# A nanobody against a DksA/TraR zinc finger protein

The starting design is a 119-residue nanobody that rests its CDR2 and CDR3 loops on a largely helical surface of its target, a DksA/TraR C4-type zinc finger domain-containing protein from Acidimicrobiia. All structures and outcomes here are computed, with no experimental confirmation.

Target: MSALTVAKHRSNLEKLRAETEEGITALEVSYDELDPEEVASDVGAGEDEGGSEGDLTRFERDRIRARIGEERAFLELIDAAMERTKTKKWKNCTRCGEPIGDARLEALPATDLCVTCKANRGAW

Starting nanobody: QVQLVESGGGLVQAGGSLRLSCTASGRDIDDLDFAWFRQAPGKEREFLATVRSLLGRTYYMDSVKGRFTISRDKGKNTVYLQMDSLKPEDTAVYYCTAIYRTELGEDYWGQGTQVTVSS

Numbering is sequential along each chain, not by an antibody scheme. CDR2 lies along the target helix carrying Glu19, Glu22 and Gly23. CDR3 reaches from the target's Glu71 and Phe74 across to its Arg104 and Lys118, while the binder's framework residues Phe37, Phe47 and Met61 cover the target's Ala103, Glu106 and Ala107. Each mutant is compared with the template, meaning the best design so far.

## Along CDR3

Basically, leucine in place of Gly105 leaves predicted binding about where it was. The glycine's backbone hydrogen bonds to the target's Lys118, whereas the leucine finds no steady partner. New contacts nearby, including one from the binder's Tyr100 to the target's Glu70, may compensate. The template stays.

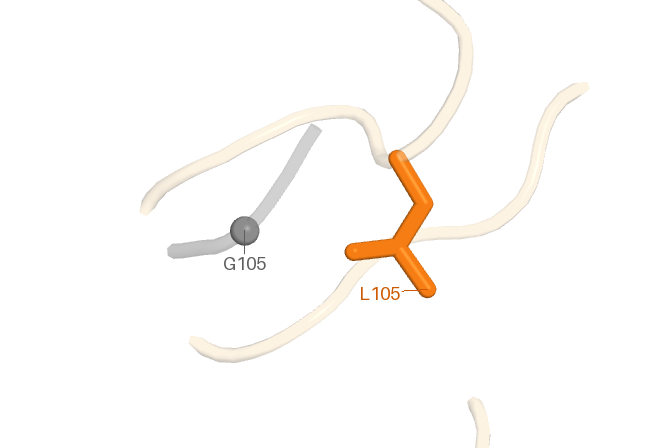
Leucine in place of Gly105, with the old binder overlaid on the new pose; close-ups show old side chains gray, new ones orange and target residues blue, though none is near enough here. Only one of the repeated predictions is pictured each time, with dashes for its possible hydrogen bonds; the description keeps to bonds found in a majority of the models.

Checked in silico, tyrosine in place of Arg101 with lysine in place of Gly105 looks like a major downgrade. Tyrosine keeps the arginine's contact with the target's Phe74 but loses its hydrogen bond to Thr20 and salt bridge to Glu71. The new lysine only grazes the target's Lys118, a like charge, and the backbone bond there disappears. Either edit could be responsible, and neither is kept.

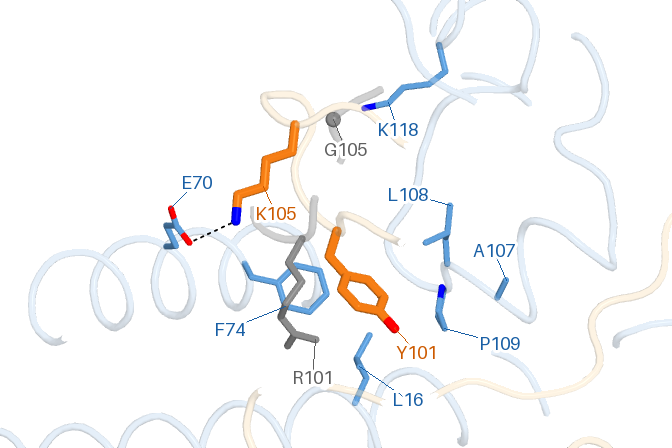
Tyrosine in place of Arg101 and lysine in place of Gly105, with target residues including Phe74 and Lys118.

For the binder carrying threonine in place of Ile99 and glutamate in place of Asp107, predicted association is favored over the template. Threonine sits against the target's Leu108, as isoleucine did. Aspartate formed salt bridges with the target's Arg104 and Lys118; the longer glutamate keeps the Arg104 bridge and lies against Lys118. These small shifts don't explain the gain or assign it to either edit. Both enter the template.

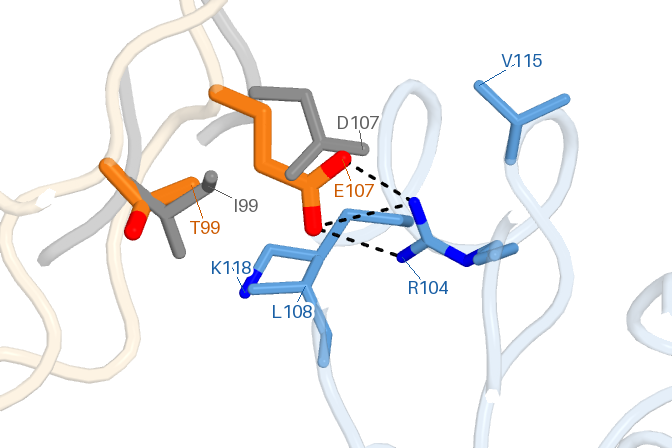
Threonine in place of Ile99 and glutamate in place of Asp107, with the target's Arg104, Leu108 and Lys118.

## CDR2 and the helix beneath it

With glutamate in place of Tyr59, predicted binding holds steady. Tyrosine only brushed the target's Lys8 and Asn12. Glutamate gains a salt bridge to the target's Lys15 but also approaches its Glu19, so attraction and repulsion may cancel. Tyrosine stays.

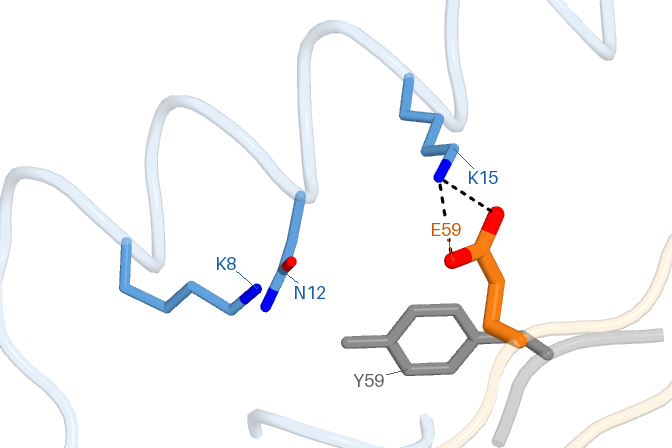
Glutamate in place of Tyr59, with the target's Lys8, Asn12 and Lys15.

The next mutant has valine in place of Leu55, and its modelled grip loosens. Leucine covered the target's Glu22 and Gly23, while valine reaches only Glu22. Glycine leaves a shallow hollow on a helix, which the shorter side chain probably cannot fill. Leucine stays.

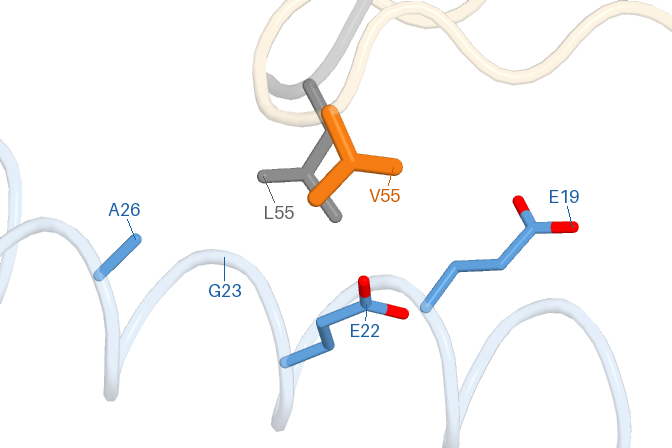
Valine in place of Leu55, with target residues including Glu22 and Gly23.

With glutamine in place of Ser53 and methionine in place of Arg57, the binder is expected to lose a great deal of affinity. Position 53 switches its hydrogen bond from the target's Arg67 to Glu71. Methionine still touches the target's Glu19 but, being uncharged, cannot keep arginine's salt bridge to Glu22. That loss is a plausible cause, though the edits aren't separated. Both are dropped.

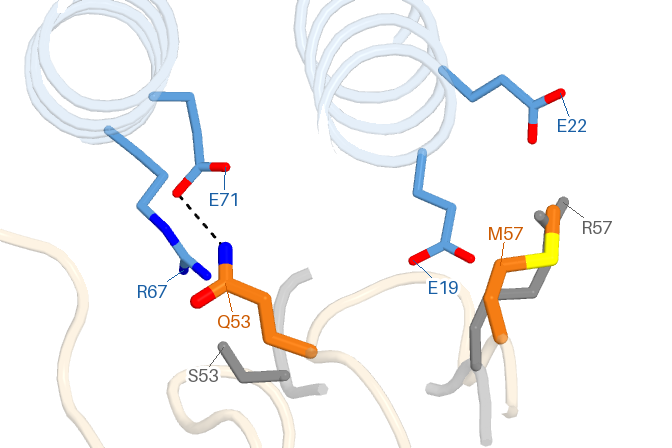
Glutamine in place of Ser53 and methionine in place of Arg57, with the target's Glu19, Glu22, Arg67 and Glu71.

## The CDR3 tip and neighboring CDR2

Phenylalanine in place of Arg101 pushes predicted binding neither up nor down. The salt bridge to the target's Glu71 and the packing on Phe74 go, and the ring makes only glancing contact. However, arginine also sat near the target's positive Arg67, so relief from repulsion may offset the loss. This suggests that losing the arginine doesn't by itself explain the earlier tyrosine and lysine result. The template is unchanged.

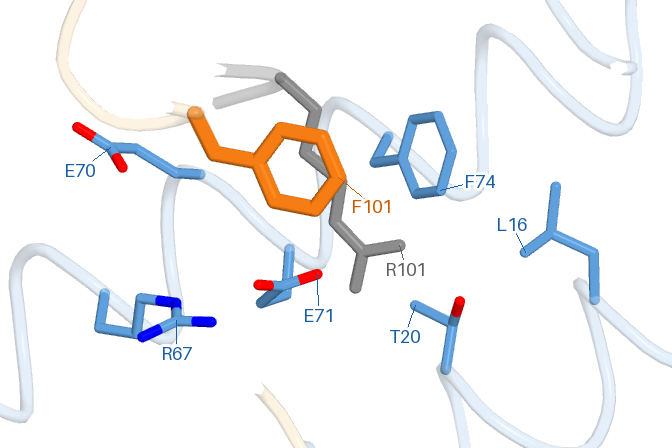
Phenylalanine in place of Arg101, with target residues including Arg67, Glu71 and Phe74.

In silico, histidine in place of Leu55 plus arginine in place of Glu103 comes out much weaker. Histidine still touches the target's Glu22 but trades leucine's packing on Gly23 for a hydrogen bond to its backbone. Glutamate barely reached the target's Arg121, while arginine makes a backbone hydrogen bond to Lys118. A polar ring in the hollow or added positive charge near basic residues could each be costly. Neither edit is kept.

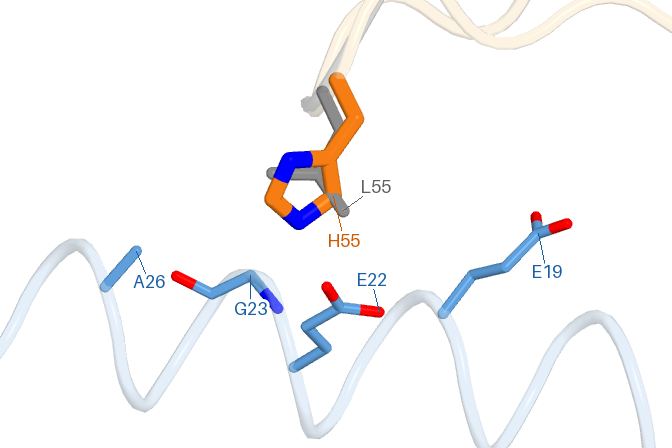
Histidine in place of Leu55, with target residues including Glu22 and Gly23.

With proline in place of Glu103, modelled association is favored over the template. Where glutamate hardly engaged, proline rests on the target's Leu77 and hydrogen bonds through its backbone to Lys118. The binder's Leu104 also settles against the target's Arg121. The arginine mutant had a backbone bond to Lys118 too, so proline's nonpolar ring and stiffening of the loop are likelier explanations. Proline joins the template.

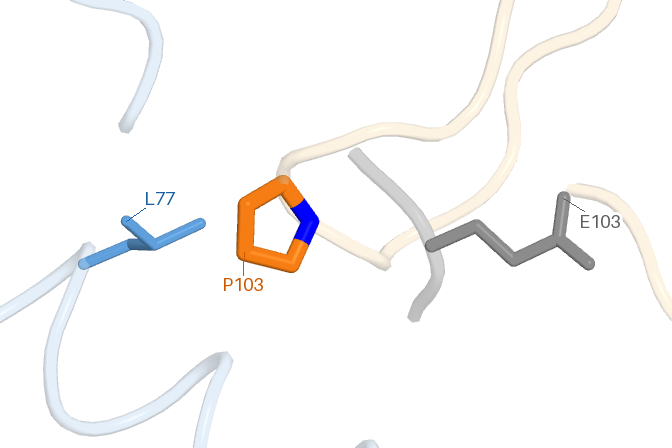
Proline in place of Glu103 beside the target's Leu77, with the old binder overlaid on the new pose.

Glycine in place of Thr102 and leucine in place of Gly105 leave computed binding level. Position 102 loses its contact with the target's Glu70. This time leucine keeps the backbone bond to the target's Lys118 and reaches Phe74 and Leu77, but the binder's Pro103 comes off Leu77. Contacts seem to be traded rather than added, and the template stays.

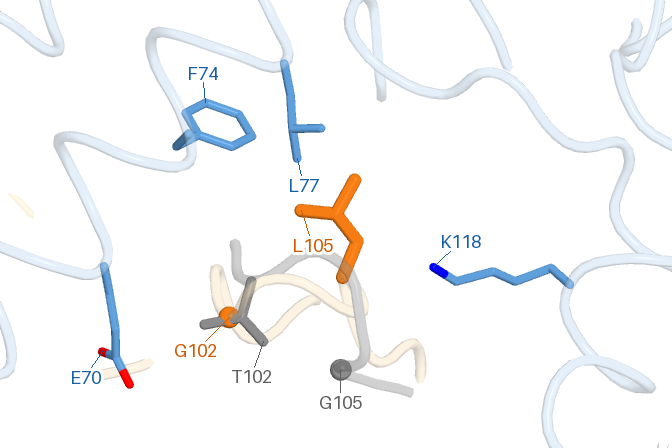
Glycine in place of Thr102 and leucine in place of Gly105, with the target's Glu70, Phe74, Leu77 and Lys118.

## Across both loops

Another mutant has phenylalanine in place of Arg52 and glutamate in place of Pro103, and its predicted grip is far looser. Phenylalanine touches the target's Leu16 and Glu19 but lacks arginine's salt bridge to Glu19. Glutamate gives up proline's contacts with the target's Leu77 and Lys118 for a backbone bond to Arg121. Undoing the proline probably explains part of the drop, and the lost bridge may add to it. Both edits are discarded.

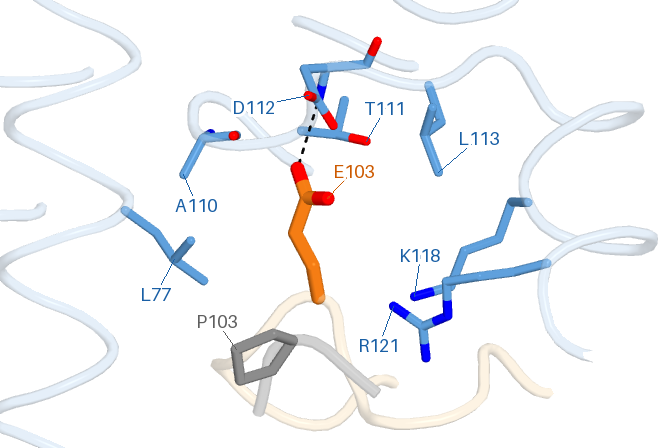
Glutamate in place of Pro103, with target residues including Leu77, Lys118 and Arg121.

With phenylalanine in place of Leu54 and aspartate in place of Glu107, expect a large loss in affinity. Leucine fitted among the target's Thr20, Gly23, Leu27 and Glu71; the bulkier ring shifts toward Ala26, leaving Thr20 and Glu71. Aspartate keeps the salt bridge to the target's Arg104 and adds one to Lys118. That points suspicion toward the ring, although aspartate also undoes part of an earlier favorable pair. Neither is kept.

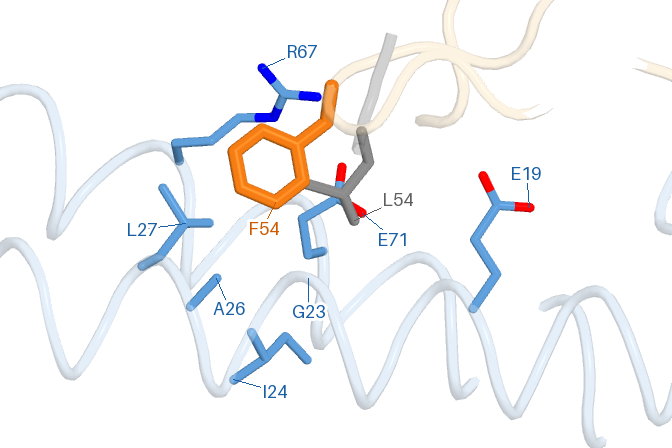
Phenylalanine in place of Leu54, with target residues including Gly23, Ala26, Leu27 and Glu71.

Methionine in place of Leu54 with phenylalanine in place of Arg101 pushes predicted binding downward. Methionine retains only the target's Gly23 and Leu27. Phenylalanine leans on the target's Arg67 and Glu70, and the binder's Arg52 abandons Glu19 to take over Arg101's bonds to Thr20 and Glu71. Phenylalanine alone was neutral on an earlier template, so methionine, or the combination, is the likelier cause. The template stays.

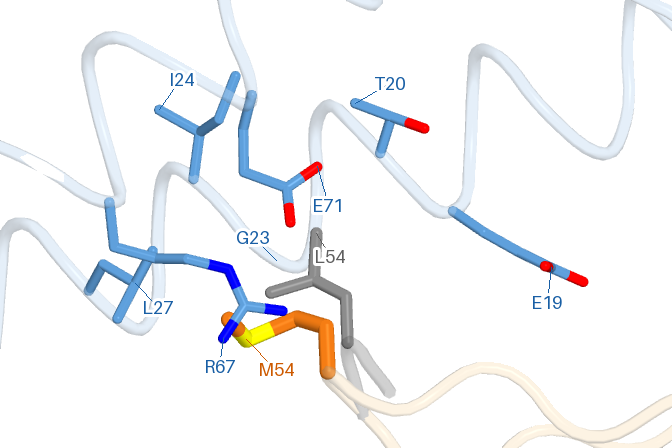
Methionine in place of Leu54, with target residues including Thr20, Gly23, Leu27 and Glu71.

## The flanks of CDR3

Modelled on its own, tryptophan in place of Glu107 looks like a severe downgrade. It reaches the target's Leu108, Ala123 and Trp124 but gives up the Arg104 salt bridge and the Lys118 contact. The binder's Phe37 also leaves the target's Ala103. Nonpolar bulk seems a poor substitute for an acid at this basic patch, and glutamate stays.

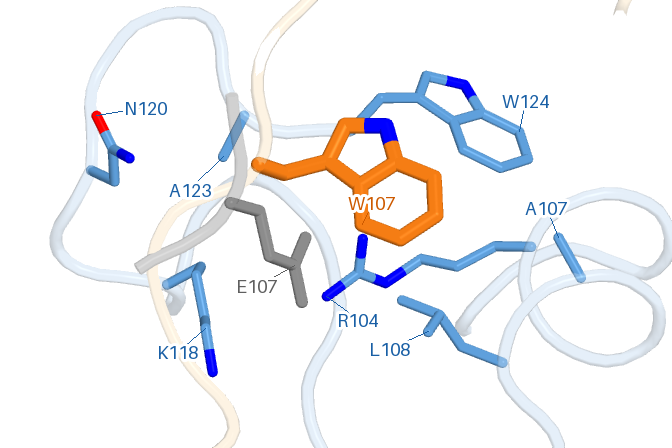
Tryptophan in place of Glu107, with target residues including Arg104, Leu108, Lys118 and Trp124.

For the binder carrying arginine in place of Tyr100, predicted association is on par with the template. Tyrosine had no steady partner, while arginine forms a salt bridge to the target's Glu70. Meanwhile, the binder's Pro103 loses its hold on the target's Leu77 and Lys118, which may cancel the benefit. Tyrosine stays.

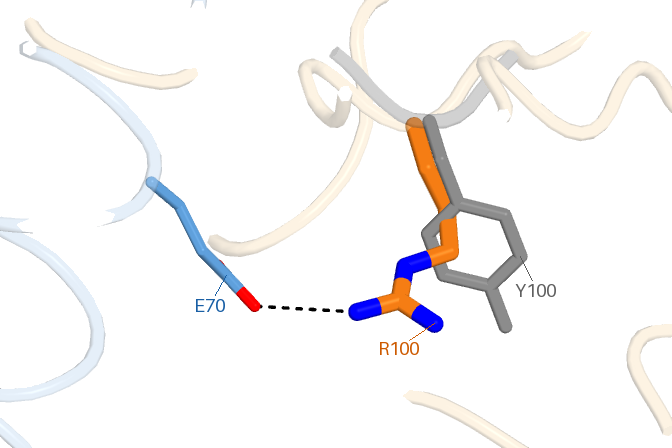
Arginine in place of Tyr100, with the target's Glu70.

## What the target wants

The best design carries Thr99, Pro103 and Glu107. It is predicted to bind far better than the start, with a confidently modelled interface.

Final nanobody: QVQLVESGGGLVQAGGSLRLSCTASGRDIDDLDFAWFRQAPGKEREFLATVRSLLGRTYYMDSVKGRFTISRDKGKNTVYLQMDSLKPEDTAVYYCTATYRTPLGEEYWGQGTQVTVSS

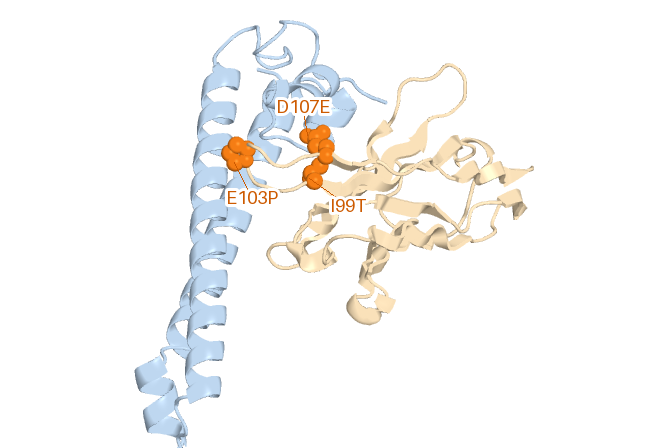
The final complex, with the target pale blue, the binder pale orange and side chains that differ from the start as orange spheres.

In CDR3, the predictions favor proline at 103 against the target's Leu77, and an acid at 107 facing its Arg104 and Lys118, best as glutamate alongside Thr99. In CDR2, they favor leucines at 54 and 55 over the target's Gly23. The binder's Arg52 and Arg57, paired with the target's Glu19 and Glu22, also look worth keeping, as does Ser53, though each was changed only alongside another edit. The framework contacts persist but were never edited.

The predictions disfavor valine at 55 and tryptophan at 107, and less certainly any replacement of Leu54 or positive charge at 103 or 105. Binder positions 59, 100, 101 and 105 each tolerate a substitution without gain, and new salt bridges from 59 or 100 bring no net predicted benefit.